Scientist: The target is L-rhamnose mutarotase from Halobacteria. The site combines acidic helices and an acidic loop with hydrophobic side chains, several of them on strands. The binder is a nanobody.

Target sequence: MARIAFHLEIADGQREAYREAHEDVPEWLEEAYLDSDAGLETYSVFEQDGHVFGFMELEDPEAIEEVMETSDAQARWAEQMDGITVDDDSDQWMDEVYRMI

Starting nanobody: EVQLVESGGGLVKPGGSLRLSCAASGFTISRYIMAWFRQAPGKEREFVSAISRLGAIHYADSVKGRFTISRDNAKNSLYLQMNSLRAEDTAVYYCAATQNIFIPVTDPEKWSYWGQGTLVTVSS

Predicted structure:
Amino acid sequence: MARIAFHLEIADGQREAYREAHEDVPEWLEEAYLDSDAGLETYSVFEQDGHVFGFMELEDPEAIEEVMETSDAQARWAEQMDGITVDDDSDQWMDEVYRMI
Amino acid sequence: EVQLVESGGGLVKPGGSLRLSCAASGFTISRYIMAWFRQAPGKEREFVSAISRLGAIHYADSVKGRFTISRDNAKNSLYLQMNSLRAEDTAVYYCAATQNIFIPVTDPEKWSYWGQGTLVTVSS
């Protein structure tokens, strides 16, 4: 079971829009993730002060990259998030520096 | 300063092979999504292949089975092995990089860094 995490930032003034978008995440997006070969066990997204952290436990990180980078569902969601998240060139995948369990 | 420099282009006959290289400086390629795009005269830049940070590899349908993307982290370089070349593969080939993990890889407007390109001509 792999653990992966990412960070991104919300554009200035867009925190409410970001939170509202996640109040009713579309089933077509959730199904793209859950129906993949990644073996997704958990996926949580946290936000504080315009900083977003996503965390997943899954069997196959390459399979989740497939969903994130090539699925029509993710492309459609990315269009809806356009202008809400910062589109800069910061390193978004995070390194795991500690695991207790 | 981030730089991407392509090389290896040239003239080749149909059915032939070429290997393109992209030397990266100013960043570590293993922390980026890396891609090849191409642009034929009079056409829009189109996706060829990508290799992603966690290991996913993508190919456009038109090149799948003929082209192989790879990277060498020790040399900080990206490669594209092109086999069974066809006239329609004639284009300027570009190396591209991004750290944004939420882009559709096929959309050239979403990539952060580009090389200047190397010309591949497939002709009798």

How do the two meet?

Colleague: The structures and outcomes here all come from computation, so they are plausible predictions that no measurement has confirmed. Numbering runs sequentially along each chain, not by an antibody scheme. The binder's CDR2 lies against target Glu65 and Glu69, CDR1 reaches target Asp91 and Asp95, and CDR3 extends from that acidic loop to target Phe6, Leu8 and Met68.

Scientist: Each step is compared with the parent sequence, the best design so far. What does Q99K in CDR3 do?

Colleague: It is predicted to be neutral, so the parent stays. Like glutamine, the lysine rests against target Asp89, Ser90 and Asp91, and it adds a salt bridge to Asp91. However, binder Arg53 loses its own bridge to Asp91, and hydrogen bonds to Asp89 disappear, which may cancel the gain.

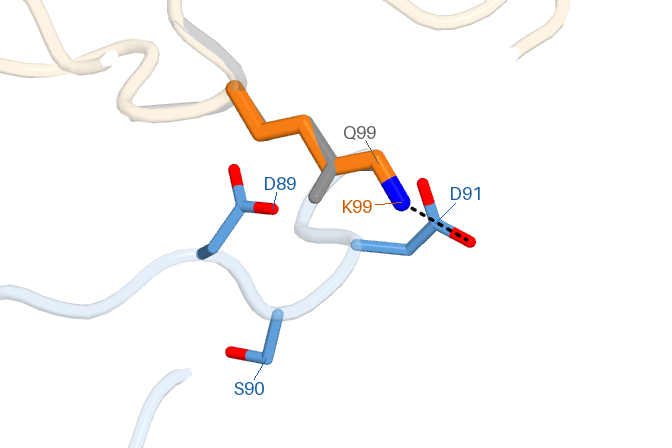
Q99K, with the old side chain in gray, the new one in orange, and target Asp89, Ser90 and Asp91 in blue. Each close-up shows one of several predicted models, with close polar atoms joined by dashes; only those that persist from model to model count as bonds in the text.

Scientist: What about G55Y+T98H, in CDR2 and CDR3?

Colleague: The pair is predicted to be strongly deleterious and is dropped. In the parent, the Gly55 backbone hydrogen-bonds to target Glu65, while Thr98 grazes target Asp89. The variant cannot be placed reliably on the target, so there are no new contacts to show which mutation is responsible.

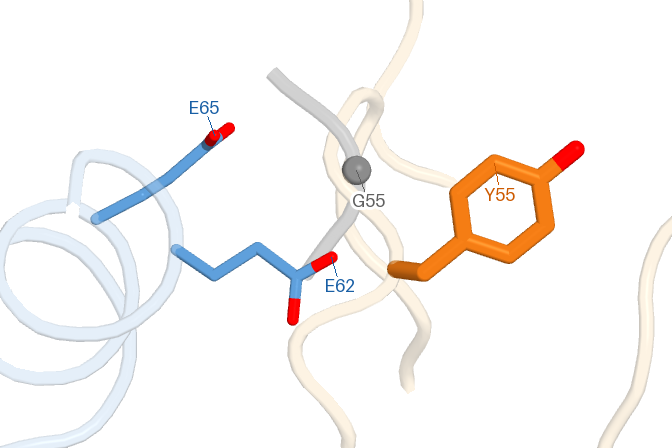
G55Y beside target Glu62 and Glu65.

Scientist: And L54F+S112K, in the same two loops?

Colleague: This step is predicted to be beneficial, and both mutations carry forward. Phe54 keeps leucine's contacts with target Ile4, Pro61, Glu65 and Trp93, and its ring may fill that largely hydrophobic patch better. Lys112 loses serine's hydrogen bond to target Asp89 but stays against it, bringing positive charge to the acidic loop. Either could account for the gain.

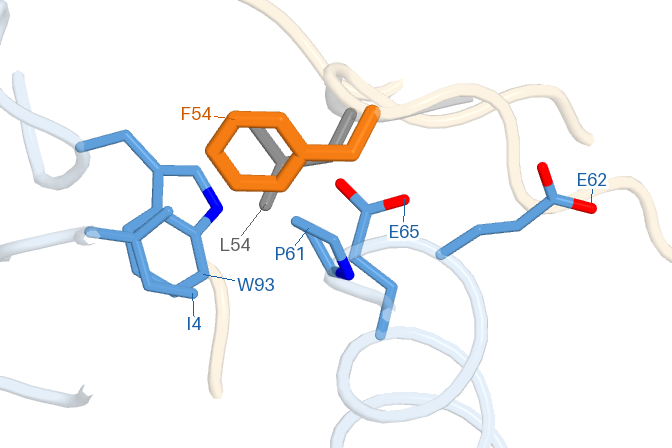
L54F among target Ile4, Pro61, Glu65 and Trp93.

Scientist: How does N100Y in CDR3 fare?

Colleague: It is predicted to be deleterious and is not kept. In this parent, the Asn100 backbone hydrogen-bonds to target Asp89. Tyrosine lies against target Asp87 instead, and a ring beside a carboxylate is perhaps poor compensation for that bond.

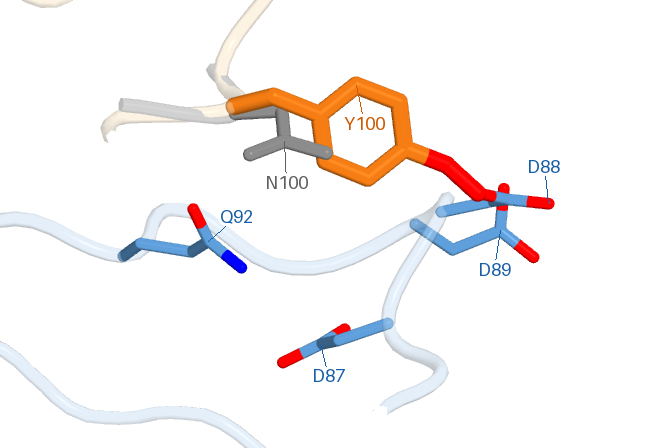
N100Y near target Asp87, Asp88, Asp89 and Gln92.

Scientist: What happens next door with I101L?

Colleague: The prediction is neutral, and Ile101 stays. Leucine still touches target Phe6 and Trp93, but trades Met68 and Gln92 for contact with Asp91, including a backbone hydrogen bond. The exchange appears roughly even in this parent.

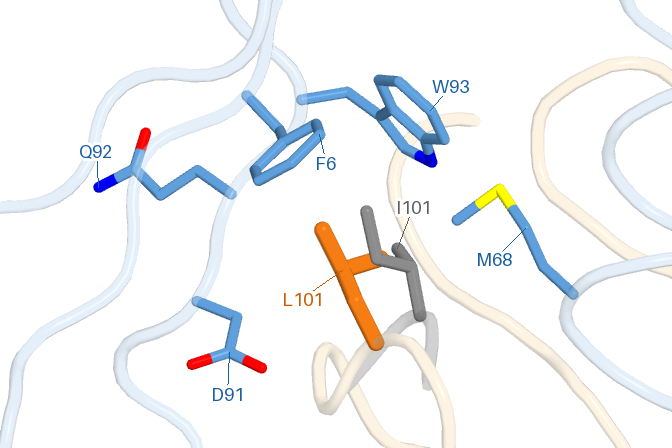
I101L with target Phe6, Met68, Asp91, Gln92 and Trp93.

Scientist: Back in CDR2, what does F54K do?

Colleague: It is predicted to be severely deleterious, so Phe54 remains. The ring sits among target Ile4, Pro61, Glu65 and Trp93, whereas the lysine variant finds no dependable binding position. Since leucine and phenylalanine both fit, this spot probably needs a hydrophobic side chain despite the acids nearby.

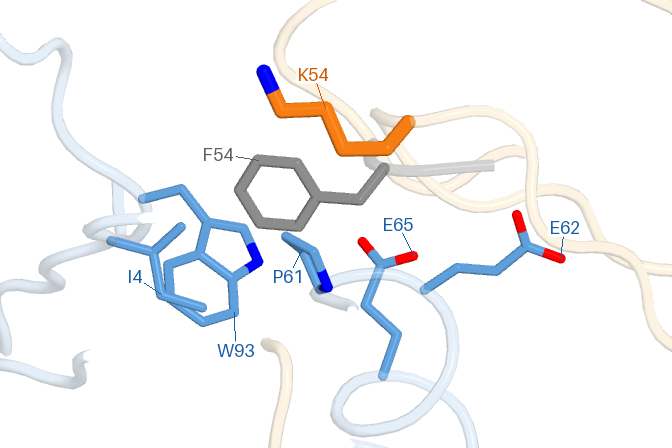
F54K laid onto the parent's pose, with target Ile4, Pro61, Glu65 and Trp93.

Scientist: How about G55H+Q99N?

Colleague: Together they are predicted to be neutral, and neither is adopted. His55 loses glycine's backbone hydrogen bond to target Glu65 and only brushes the helix. The shorter Asn99 gives up target Asp91 and hydrogen-bonds to the backbone of Asp88, Asp89 and Ser90, while binder Lys112 gains a salt bridge to target Asp87. Gains and losses seem to balance.

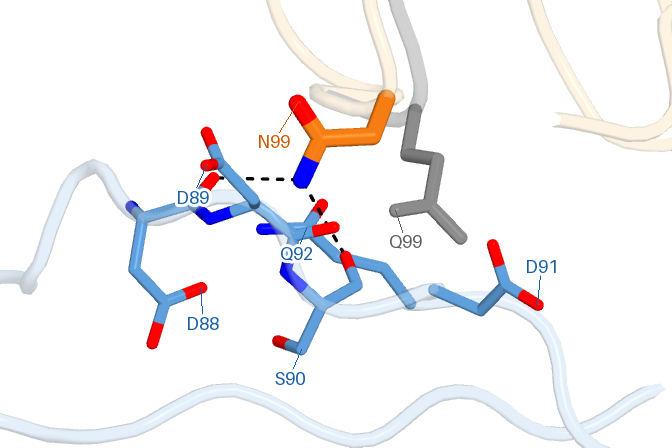
Q99N beside the target loop from Asp88 to Gln92.

Scientist: What does Y32N do in CDR1?

Colleague: This mutation is predicted to be beneficial and joins the parent sequence. Tyrosine hardly reaches target Asp89, whereas asparagine hydrogen-bonds to target Asp91. Nearby bonds shift too, with binder Arg31 replacing Arg53 as partner to the target's Trp93 backbone. A small hydrogen-bond donor seems to suit this loop better than a bulky ring.

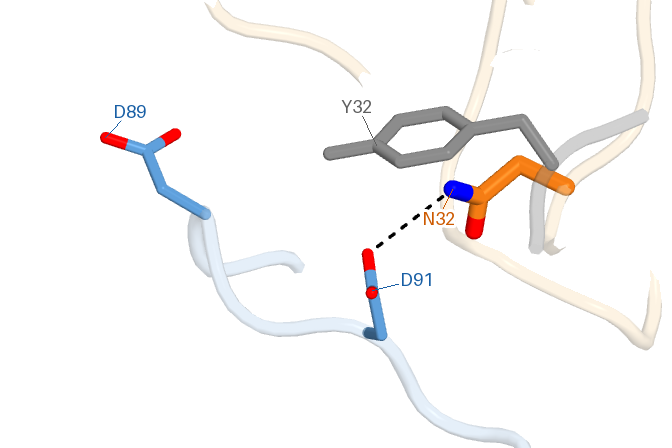
Y32N with target Asp89 and Asp91.

Scientist: What comes of Q99K+P104R, both in CDR3?

Colleague: The combination is predicted to be beneficial and becomes the parent. Lys99 turns glutamine's hydrogen bond with target Asp91 into a salt bridge. Arg104 exchanges proline's contact with target Ala75 for a salt bridge to Asp72. Both complement the target's charge. Q99K alone is neutral in the starting design, which hints at a role for Arg104, but the background differs, so the credit remains uncertain.

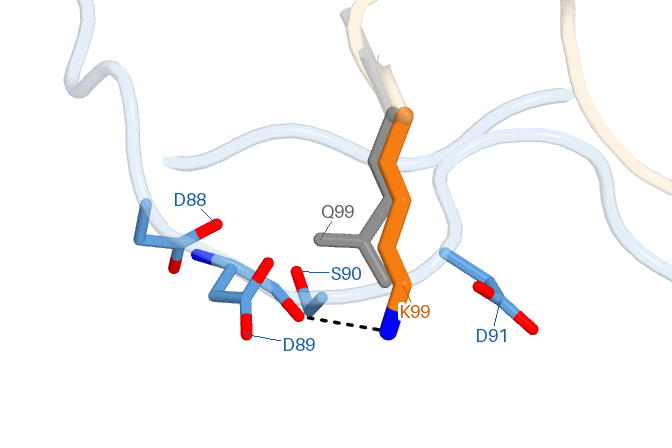
Q99K against target Asp88, Asp89, Ser90 and Asp91.

Scientist: And I101L+F102N?

Colleague: That step is predicted to be strongly deleterious and is discarded. Leu101 keeps isoleucine's contacts here, but Asn102 touches only target Met68, where phenylalanine also covers Phe6 and Leu8. A small polar side chain probably leaves that hydrophobic surface poorly covered, although the leucine may share the blame.

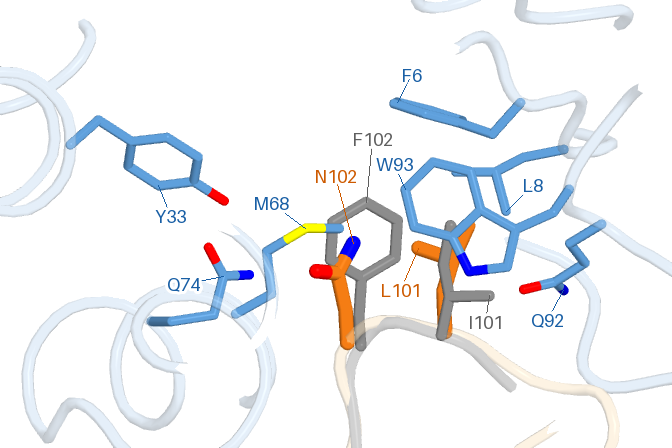
I101L+F102N among target Phe6, Leu8, Met68, Gln92 and Trp93.

Scientist: What about R31V+F102Y, in CDR1 and CDR3?

Colleague: A large deleterious effect is predicted, so the parent stands. Val31 makes no lasting contact, whereas arginine forms salt bridges with target Asp91 and Asp95 and hydrogen-bonds to the Trp93 backbone. Binder Lys99 also loses its bridge to Asp91. Tyr102 preserves the ring's contacts and adds target Gln74. The lost charge pairs look the likelier cause, but a cost from the new hydroxyl cannot be excluded.

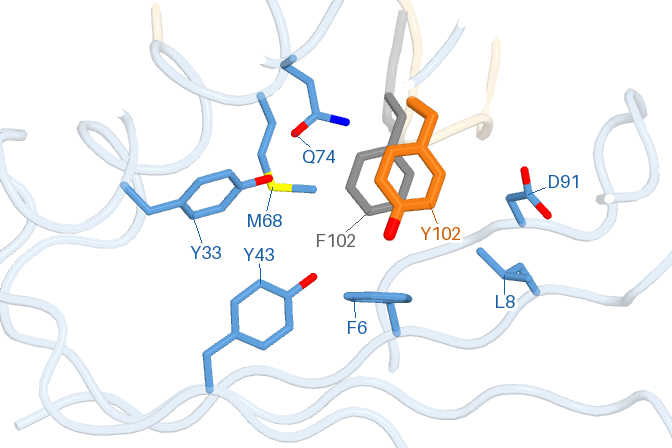
F102Y with target Phe6, Leu8, Met68 and Gln74.

Scientist: How does S52A in CDR2 compare?

Colleague: It is predicted to be neutral, and Ser52 is retained. Alanine loses the hydrogen bond to target Glu69 and only skims Glu65 and Glu69. That bond apparently contributes little, perhaps because binder His58 and Val105 also hold Glu69.

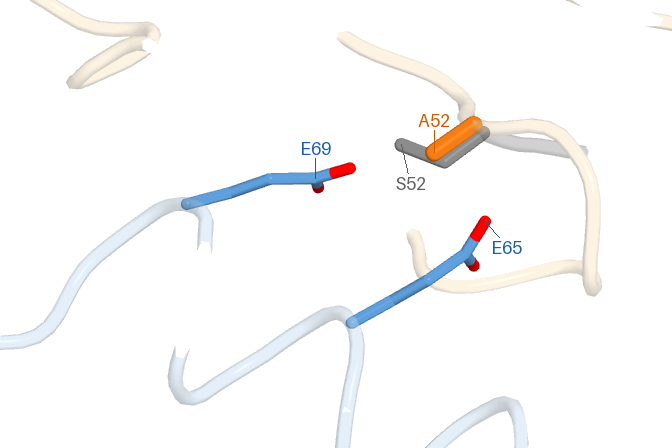
S52A beside target Glu65 and Glu69.

Scientist: What does I101L do alone in the current parent?

Colleague: Here it is predicted to be deleterious, and isoleucine stays. Leucine again shifts from target Met68 and Gln92 toward Asp91. This time binder Lys99 loses its salt bridge to Asp91 and its hydrogen bond to the target's Asp89 backbone. The earlier parent has no Lys99 bridge to lose, which may explain why the same mutation is neutral there.

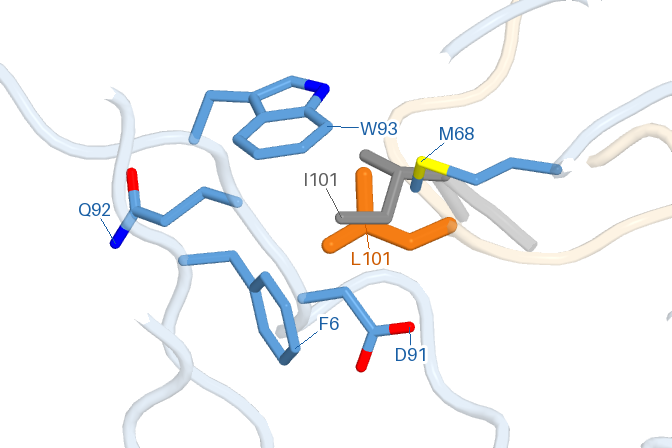
I101L among target Phe6, Met68, Asp91, Gln92 and Trp93.

Scientist: And R53Q+K99Q?

Colleague: These mutations are predicted to be deleterious together and are left behind. Both glutamines keep the packing of the residues they replace, but position 53 loses its salt bridge to target Asp95, and position 99 its bridge to Asp91. Some hydrogen bonds go too. This suggests that charge matters along the loop, without showing which position matters more.

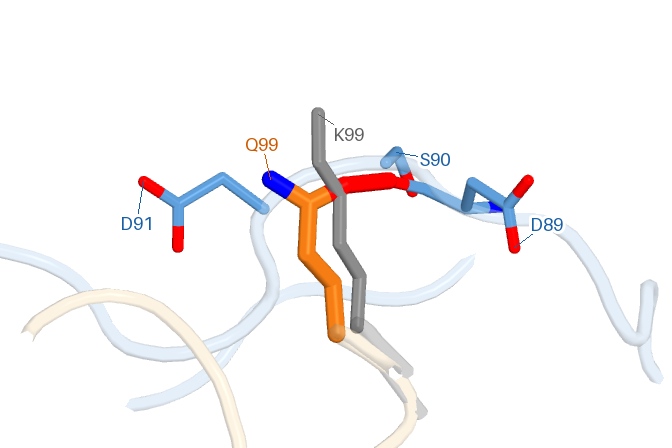
K99Q next to target Asp89, Ser90 and Asp91.

Scientist: How does F102D in CDR3 turn out?

Colleague: It is predicted to be strongly deleterious, and Phe102 stays in the parent. Aspartate gives up the ring's contacts with target Phe6, Leu8 and Met68 for a hydrogen bond to target Gln74, and binder Lys112 loses its salt bridge to target Asp89. A short, negatively charged side chain probably suits neither this hydrophobic patch nor the acidic surface around it.

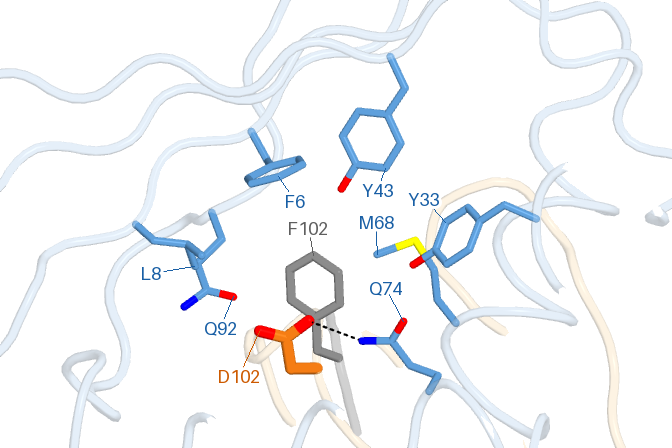
F102D with target Phe6, Leu8, Met68 and Gln74.

Scientist: What is the effect of A56N+I103F, in CDR2 and CDR3?

Colleague: The predicted effect is deleterious, so neither is kept. Asn56 retains alanine's contacts with target Glu65, reaches Glu62 and hydrogen-bonds to Glu66 and Glu69, while binder Gly55 loses its bond to Glu65. Position 103 stays at the fringe with either side chain. The contacts do not readily explain the decline.

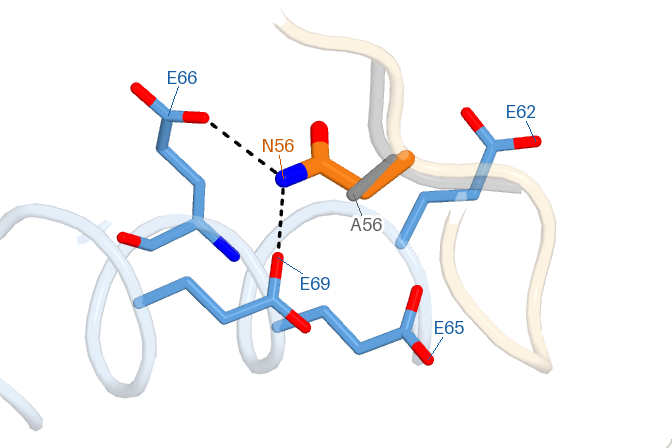
A56N with target Glu62, Glu65, Glu66 and Glu69.

Scientist: What does I33K do in CDR1?

Colleague: It is predicted to be beneficial and is carried forward. Isoleucine simply rests against target Glu69. Lysine keeps that contact and adds a salt bridge, so it probably suits the acidic neighbor better. Binder Arg104 also gains contact with target Ala75.

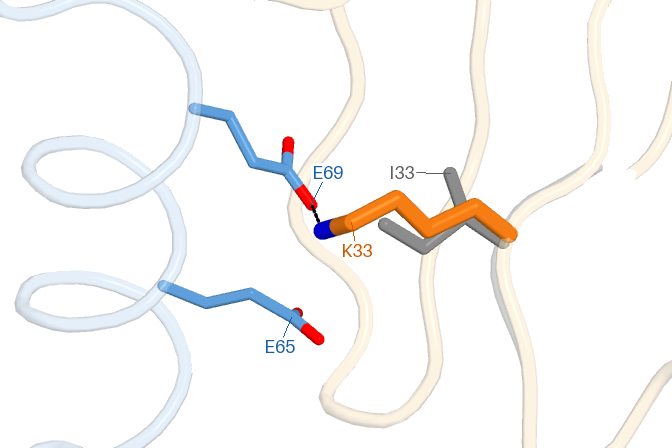
I33K beside target Glu65 and Glu69.

Scientist: Which design comes out best overall?

Colleague: The one carrying Y32N+I33K+L54F+Q99K+P104R+S112K. It is predicted to be far better than the starting nanobody, with a confidently modelled interface.

Final sequence: EVQLVESGGGLVKPGGSLRLSCAASGFTISRNKMAWFRQAPGKEREFVSAISRFGAIHYADSVKGRFTISRDNAKNSLYLQMNSLRAEDTAVYYCAATKNIFIRVTDPEKWKYWGQGTLVTVSS

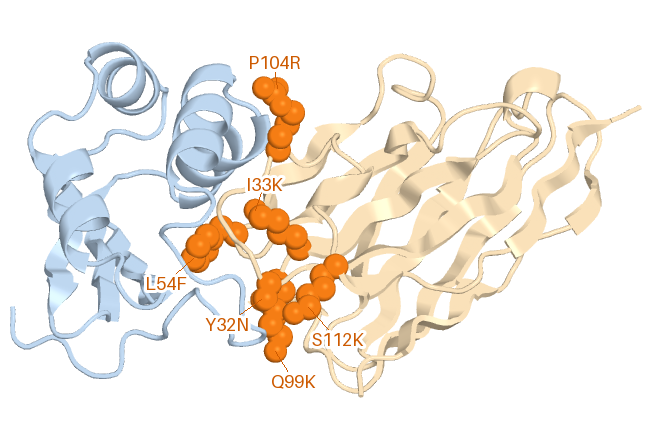
The whole final complex, with the target in pale blue, the binder in pale orange and the side chains that differ from the start as orange spheres.

Scientist: So what does this target want from a binder?

Colleague: The predictions favor hydrophobic anchors surrounded by positive charges. Binder Phe54 covers target Ile4, Pro61 and Trp93, while binder Ile101 and Phe102 together cover target Phe6, Leu8, Met68 and Trp93. Large nonpolar side chains appear to suit 54 and 102, and isoleucine is the safer choice at 101.

Around them, the favored design has Arg31, Arg53, Lys99 and Lys112 facing target Asp89, Asp91 and Asp95, assisted by a small polar residue at binder position 32. On the helical side, binder Lys33 pairs with target Glu69 and binder Arg104 with target Asp72, while the CDR2 backbone holds target Glu65. The hydroxyl of binder Ser52 seems dispensable.

The predictions argue against lysine at 54, small polar or acidic residues at 102, tyrosine at 100, and removing the basic residues that face the loop. Larger residues at 55 and 56 bring no predicted gain, though those results, like the charge removals, come from paired mutations. Positive charge looks most useful where it meets a particular carboxylate and leaves the hydrophobic anchors intact.